The target was glucose 1-dehydrogenase from Burkholderiales, possibly a single domain of the enzyme. Its binding site consisted of a β-strand with neighboring loops and helices, and the binder was a 71-residue minibinder. All structures and effects on binding described here were computed, not measured.

Target sequence: MHGVGQRVRALGPLSVAVFNASSAARAPTLEISVEQFTQAWRTSTLGGFVFAREALRGLLANPFEGATPAGRGSLLFTGATAALRGKPPFAAFAAAKAGLRSLSQSLAREFGPQGIHVAHVVIDGGIDGERLRSGSPQRAAQAGEDGLLQLDAIAESYWQLHAQHRSAWTQELDLRPFKEPF

Starting binder: SLRIVEKDVKIRKSKKVPLRFTLRDSNDNVDALSLFPDPARGLPNGPHIILILFQVGDEQFLIIIRVIVSD

The predicted pose of the binder on its target:
Amino acid sequence: MHGVGQRVRALGPLSVAVFNASSAARAPTLEISVEQFTQAWRTSTLGGFVFAREALRGLLANPFEGATPAGRGSLLFTGATAALRGKPPFAAFAAAKAGLRSLSQSLAREFGPQGIHVAHVVIDGGIDGERLRSGSPQRAAQAGEDGLLQLDAIAESYWQLHAQHRSAWTQELDLRPFKEPF
Amino acid sequence: SLRIVEKDVKIRKSKKVPLRFTLRDSNDNVDALSLFPDPARGLPNGPHIILILFQVGDEQFLIIIRVIVSD
């Protein structure tokens, strides 16, 4: 990861960094091995930390411009419903995503005053993509029109975060399809 | 394991263009991601790096997009 950070900085100024790695860990609690629990944490909490360190080094290399409305650039973490609400059979996934969420809050407090927009985005519903349609076709069929988050709609929201005036930065955004039951 | 994907994209300030990427891991798992840069907002002229860590199956992709914004 460190060598990749140097390569990225040589290509141009880093403007946006998005941590979007996740691997759902799904099992009843008594069937979750220590290794499975650790791996969920490695993918989300540890992976987020490692990625954030390199991204922050890149973003801090950008000038701190007092008149620039959007600051020095953005570090965005993709979270999940499990970061907010743990449910069976996602104990390992929920713990790992909650760790990522808490990390994002700490980094926002540390680096926001230095002109870096750090935000956590809760994907609070199913994403209309190939993984969900192939892995959960009944869920896709039951969602109906626009019952799943559309990729371009999610992307628009991430860009709006990046473009926000630094006096009104979002720290946490929750994206939920309008049909998602409560 | 980490895979590196590099893309160069040229965008004019007057045009908002969504970007869609489809990624395939070594086990033929497939997933997609979308970006929607708006060069009228938050991107001055010149090069910008967008860095994304994205996962398909058990494999991680570091996506490095060099966006060149011009009038």

In the starting model, the binder's fourth strand paired backbone to backbone with the target strand running from Val16 to Asn20. The binder's second and third strands and nearby loops faced a target helix bearing Asp152, Glu156 and Trp159. Each step tested one swap on the current lead, the best design up to that point.

## Step 1: Leu43

With phenylalanine in place of Leu43, in the loop after the binder's third strand, predicted binding went down. Leucine had rested against target Trp159. The ring kept that contact and reached target Ser15, but binder Gly42 lost its backbone hydrogen bond to target His162, suggesting that the extra bulk displaced the loop. The starting design remained the current lead.

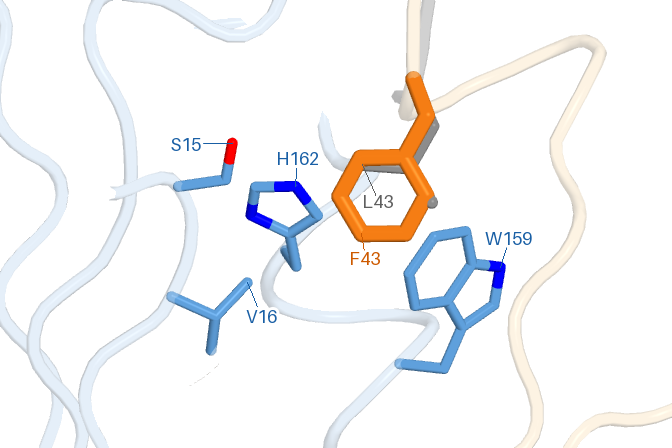
Phenylalanine (orange) in place of binder Leu43 (gray), with target Ser15, Val16, Trp159 and His162 (blue). Here and below, any dashes link polar atoms that lie close in one sampled model; the text follows the consensus of the predictions, so the two can differ.

## Step 2: Arg20

For phenylalanine in place of Arg20, on the binder's second strand, the prediction was weaker binding than the current lead's. Arginine had touched target Leu151 and formed a salt bridge with Asp152, whereas the uncharged ring merely lay against that aspartate. The salt bridge from binder Lys16 to target Glu156 also disappeared. Poorer charge pairing probably explained the result, and the swap was dropped.

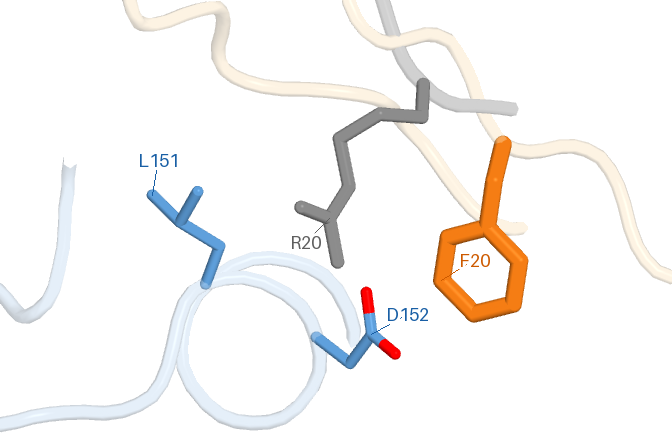
Phenylalanine in place of binder Arg20, with target Leu151 and Asp152.

## Step 3: Lys16

Carrying glutamate in place of Lys16, in a binder loop, the modelled complex appeared less stable than the current lead. Lysine's salt bridge to target Glu156 was lost, and glutamate found no lasting partner. A negative charge was probably unwelcome beside this acidic helix, so lysine stayed.

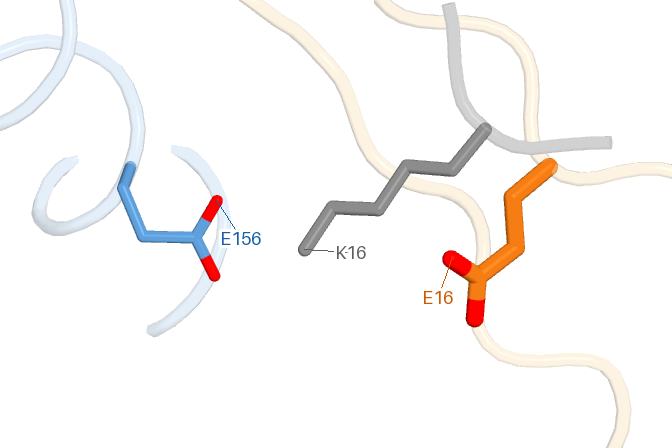
Glutamate in place of binder Lys16, with target Glu156.

## Step 4: Gln60

With methionine in place of Gln60, on the binder's fifth strand, predicted binding stayed about level. Glutamine had only grazed target Ala21, while methionine settled against it. Binder Gln55 gained a hydrogen bond to the backbone of target Ser22, but binder Ile49 lost touch with target Val8. These changes may have offset each other, and the swap was not kept.

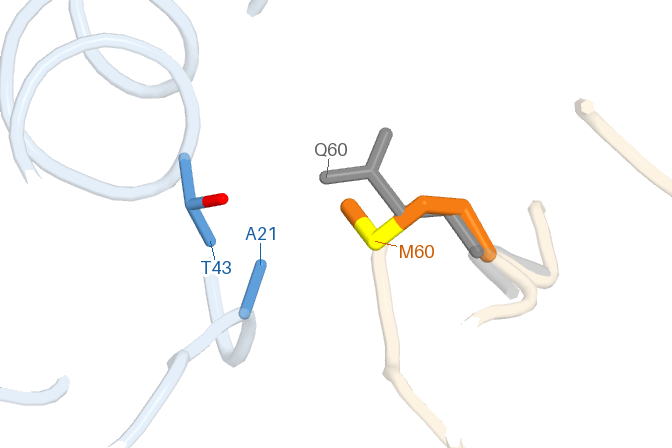
Methionine in place of binder Gln60, with target Ala21 and Thr43.

## Step 5: Phe54

Leucine in place of Phe54, on the binder's fourth strand, was predicted to weaken binding relative to the current lead. Both side chains lay against target Asn20, so the contacts did not explain the difference. A flat ring may have covered the asparagine better than a smaller, branched group. Phenylalanine was retained.

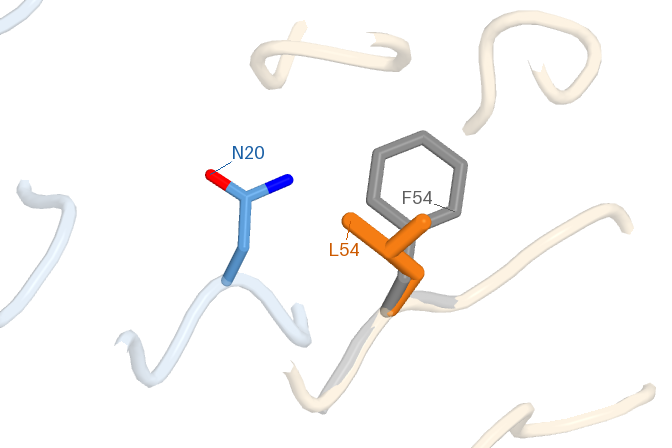
Leucine in place of binder Phe54, with target Asn20.

## Step 6: Pro18

Carrying threonine in place of Pro18, on the binder's second strand, the modelled complex appeared more stable than the current lead. Neither residue held a lasting contact with the target. Elsewhere, binder Pro47, His48 and Ile50 gained contacts with target Pro13, Ser15 and Trp159, respectively, while binder Ile49 left target Val8.

Proline lacks a backbone amide hydrogen and fits poorly within many sheets, whereas threonine favors strands. The benefit was therefore plausibly indirect, arising from a more regular binder sheet. This variant became the current lead.

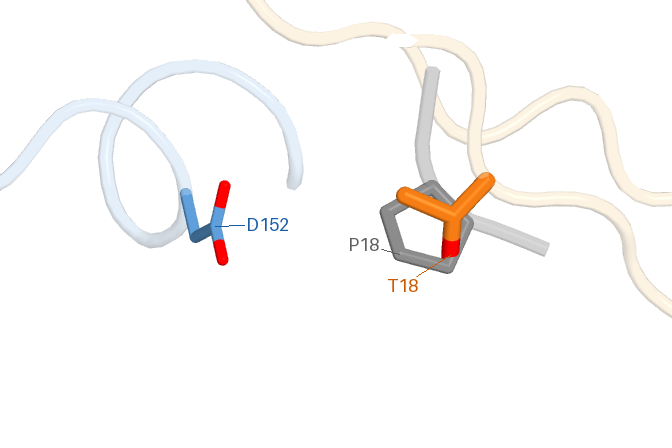
Threonine in place of binder Pro18, with target Asp152.

## Step 7: His48

With leucine in place of His48, on the binder's fourth strand, predicted binding fell sharply. Histidine had both touched target Ser15 and hydrogen-bonded to it, and leucine preserved only the touch. Binder Arg41 and Gly42 also lost their backbone hydrogen bonds to target Trp159 and His162. New contacts with target Val8 and Leu11 did not compensate, suggesting that the polar ring helped position both strand and loop. Histidine stayed.

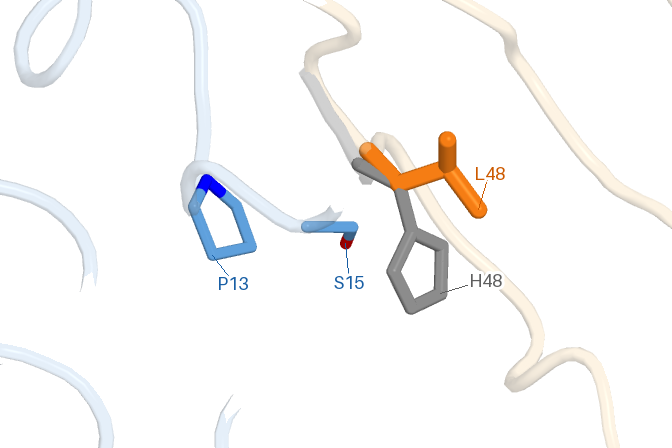
Leucine in place of binder His48, with target Pro13 and Ser15.

## Step 8: Arg20

For glutamate in place of Arg20, on the binder's second strand, the prediction was far weaker binding than the current lead's. The salt bridge to target Asp152 vanished, leaving glutamate without a stable partner, and binder Phe36 shifted from target Asp152 and Ala155 toward Trp159. Together with step 2, this suggested that removing the positive charge was costly and that reversing it added repulsion. The swap was discarded.

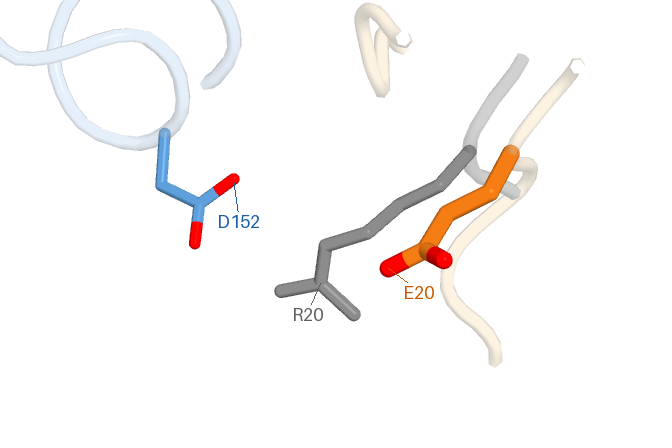
Glutamate in place of binder Arg20, with target Asp152.

## Step 9: Leu43

Carrying glutamine in place of Leu43 in the binder's loop, the modelled complex appeared less stable than the current lead. Glutamine only brushed target Trp159, where leucine had sat firmly, and binder Pro47 and Ile50 lost contact with target Pro13 and Val16. Since both a larger ring and a polar amide had fared worse, the position seemed to suit a medium-sized nonpolar side chain. Leucine was kept.

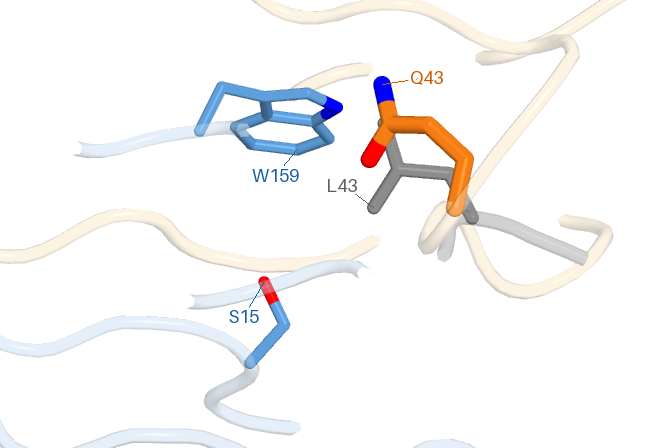
Glutamine in place of binder Leu43, with target Ser15 and Trp159.

## Step 10: Leu53

With phenylalanine in place of Leu53, on the binder's fourth strand, predicted binding went down. Both residues made backbone hydrogen bonds with target Val18 and Asn20 and nestled among target Phe19, Ala21 and Phe51. Binder Gln55 even gained a backbone bond to target Asn20, so the contacts left the decline unexplained. The ring may have crowded the hydrophobic patch, and it was not carried forward.

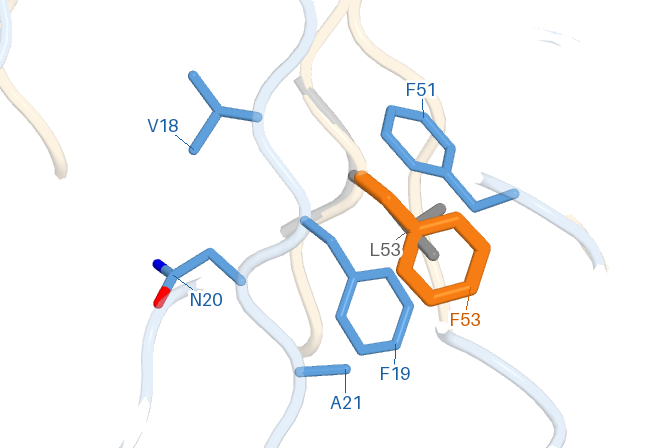
Phenylalanine in place of binder Leu53, with target Val18, Phe19, Asn20, Ala21 and Phe51.

## Step 11: Ile52

Valine in place of Ile52, also on the binder's fourth strand, was predicted to leave binding about unchanged. Valine preserved the contact with target Val18, although binder Leu35 slipped off target Trp159. Both residues are β-branched and nonpolar, which probably made the shorter one an adequate substitute. The current lead kept isoleucine.

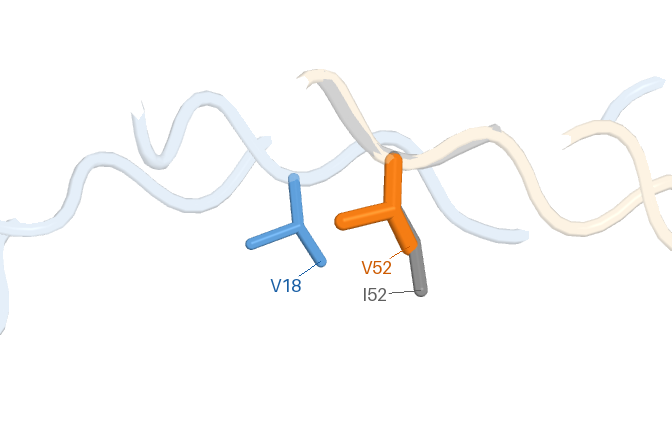
Valine in place of binder Ile52, with target Val18.

## Step 12: Arg41

Carrying proline in place of Arg41, in the loop after the binder's third strand, the modelled complex appeared less stable than the current lead. Arginine had formed a salt bridge with target Glu156, made a backbone hydrogen bond to Trp159 and leaned on Ala163. Proline retained only a glancing contact with that alanine. Lost charge, lost reach or a stiffer backbone could each have contributed, and the swap was dropped.

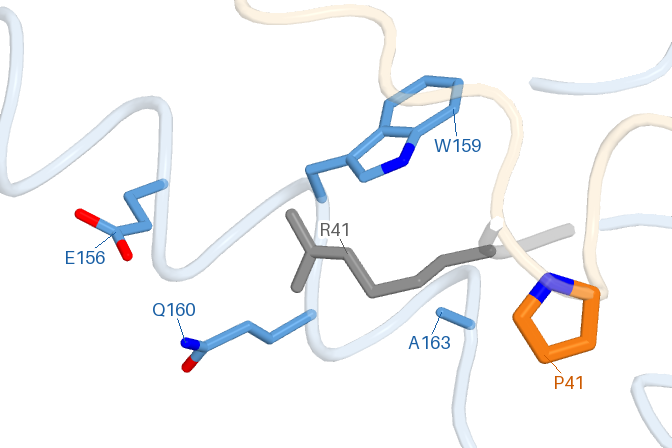
Proline in place of binder Arg41, with target Glu156, Trp159, Gln160 and Ala163.

## Step 13: Arg41

With threonine in place of Arg41 in the same binder loop, predicted binding went down. Threonine hydrogen-bonded to target Trp159 but reached neither Glu156 nor Ala163. Because it lacks proline's backbone constraint and still fell short, arginine's length and charge seemed the likelier common explanation. The current lead was unchanged.

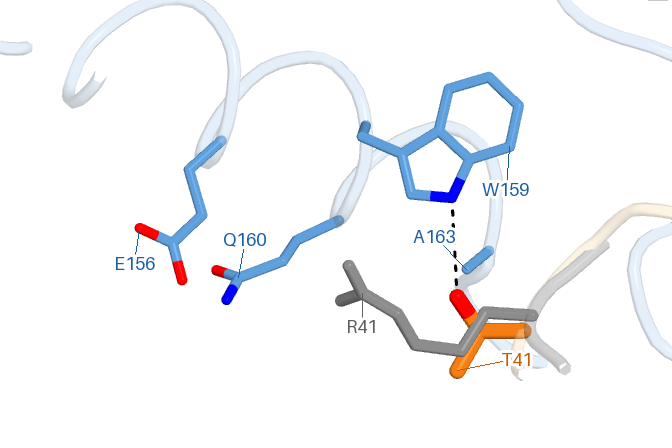
Threonine in place of binder Arg41, with target Glu156, Trp159, Gln160 and Ala163.

## Step 14: Pro37

For isoleucine in place of Pro37, on the binder's third strand, the prediction was stronger binding than the current lead's. Like proline, isoleucine lay against target Trp159, which now also met binder Phe36 and formed a backbone hydrogen bond with binder Asp38. Losses included binder Leu35's contact with that tryptophan and the salt bridge from binder Glu6 to target Arg7. A nonpolar, strand-favoring residue may have seated this segment better around the indole ring. The variant became the current lead.

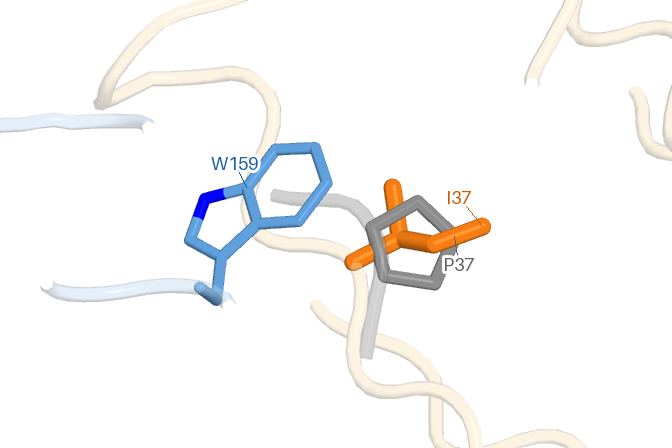
Isoleucine in place of binder Pro37, with target Trp159.

## Step 15: Pro47

Carrying isoleucine in place of Pro47, early in the binder's fourth strand, the modelled complex appeared about as stable as the current lead. Either residue rested on target Pro13, and no other contact changed. Proline was perhaps easier to accommodate near the beginning of this strand, and it was retained.

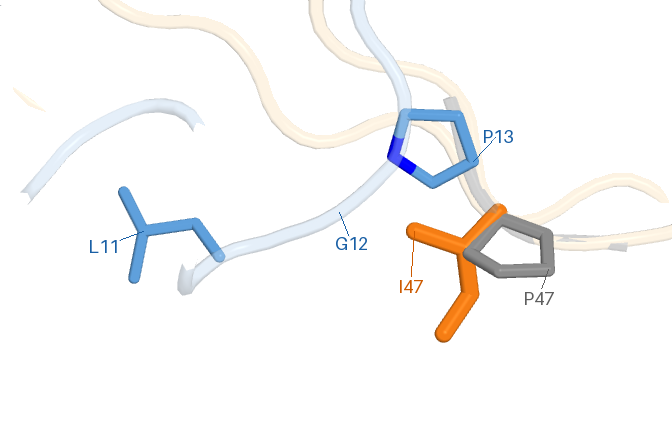
Isoleucine in place of binder Pro47, with target Leu11, Gly12 and Pro13.

## The resulting design

The best design of the series carried threonine in place of Pro18 and isoleucine in place of Pro37. Its predicted binding was far better than the starting design's, and its interface was modelled with confidence.

Final binder: SLRIVEKDVKIRKSKKVTLRFTLRDSNDNVDALSLFIDPARGLPNGPHIILILFQVGDEQFLIIIRVIVSD

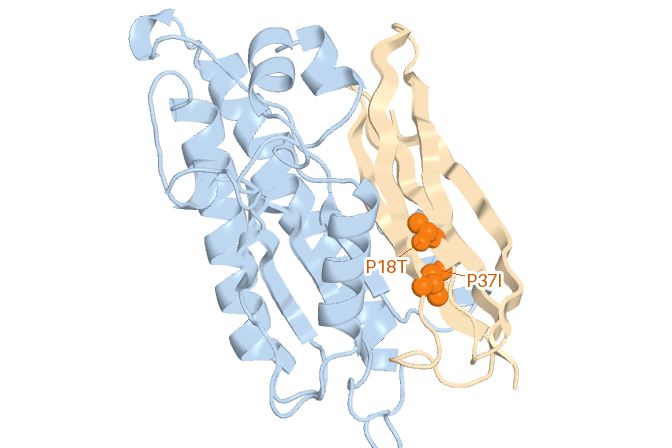
The final complex, with the target pale blue, the binder pale orange and the side chains that differ from the start as orange spheres.

## What the predictions favored

The modelled interface rested on backbone pairing with the target strand through binder Ile49, Leu51 and Leu53. Along that binder strand, the predictions favored a hydrogen-bonding histidine at 48, leucine over phenylalanine at 53 and phenylalanine over leucine at 54. Either isoleucine or valine served at 52.

Against the target helix, they favored long, positive side chains at binder positions 16, 20 and 41, near target Asp152 and Glu156, although only Arg20 held a salt bridge in the final model. Target Trp159 was best met by aliphatic residues, isoleucine at binder position 37 and leucine at 43. Strand-favoring residues outranked proline at binder positions 18 and 37, but not at 47.

The predictions argued against a bulky ring or polar amide at binder position 43 and short, neutral residues at 41. They argued most strongly against an acid facing target Asp152 and against giving up the hydrogen bond from binder His48 to target Ser15.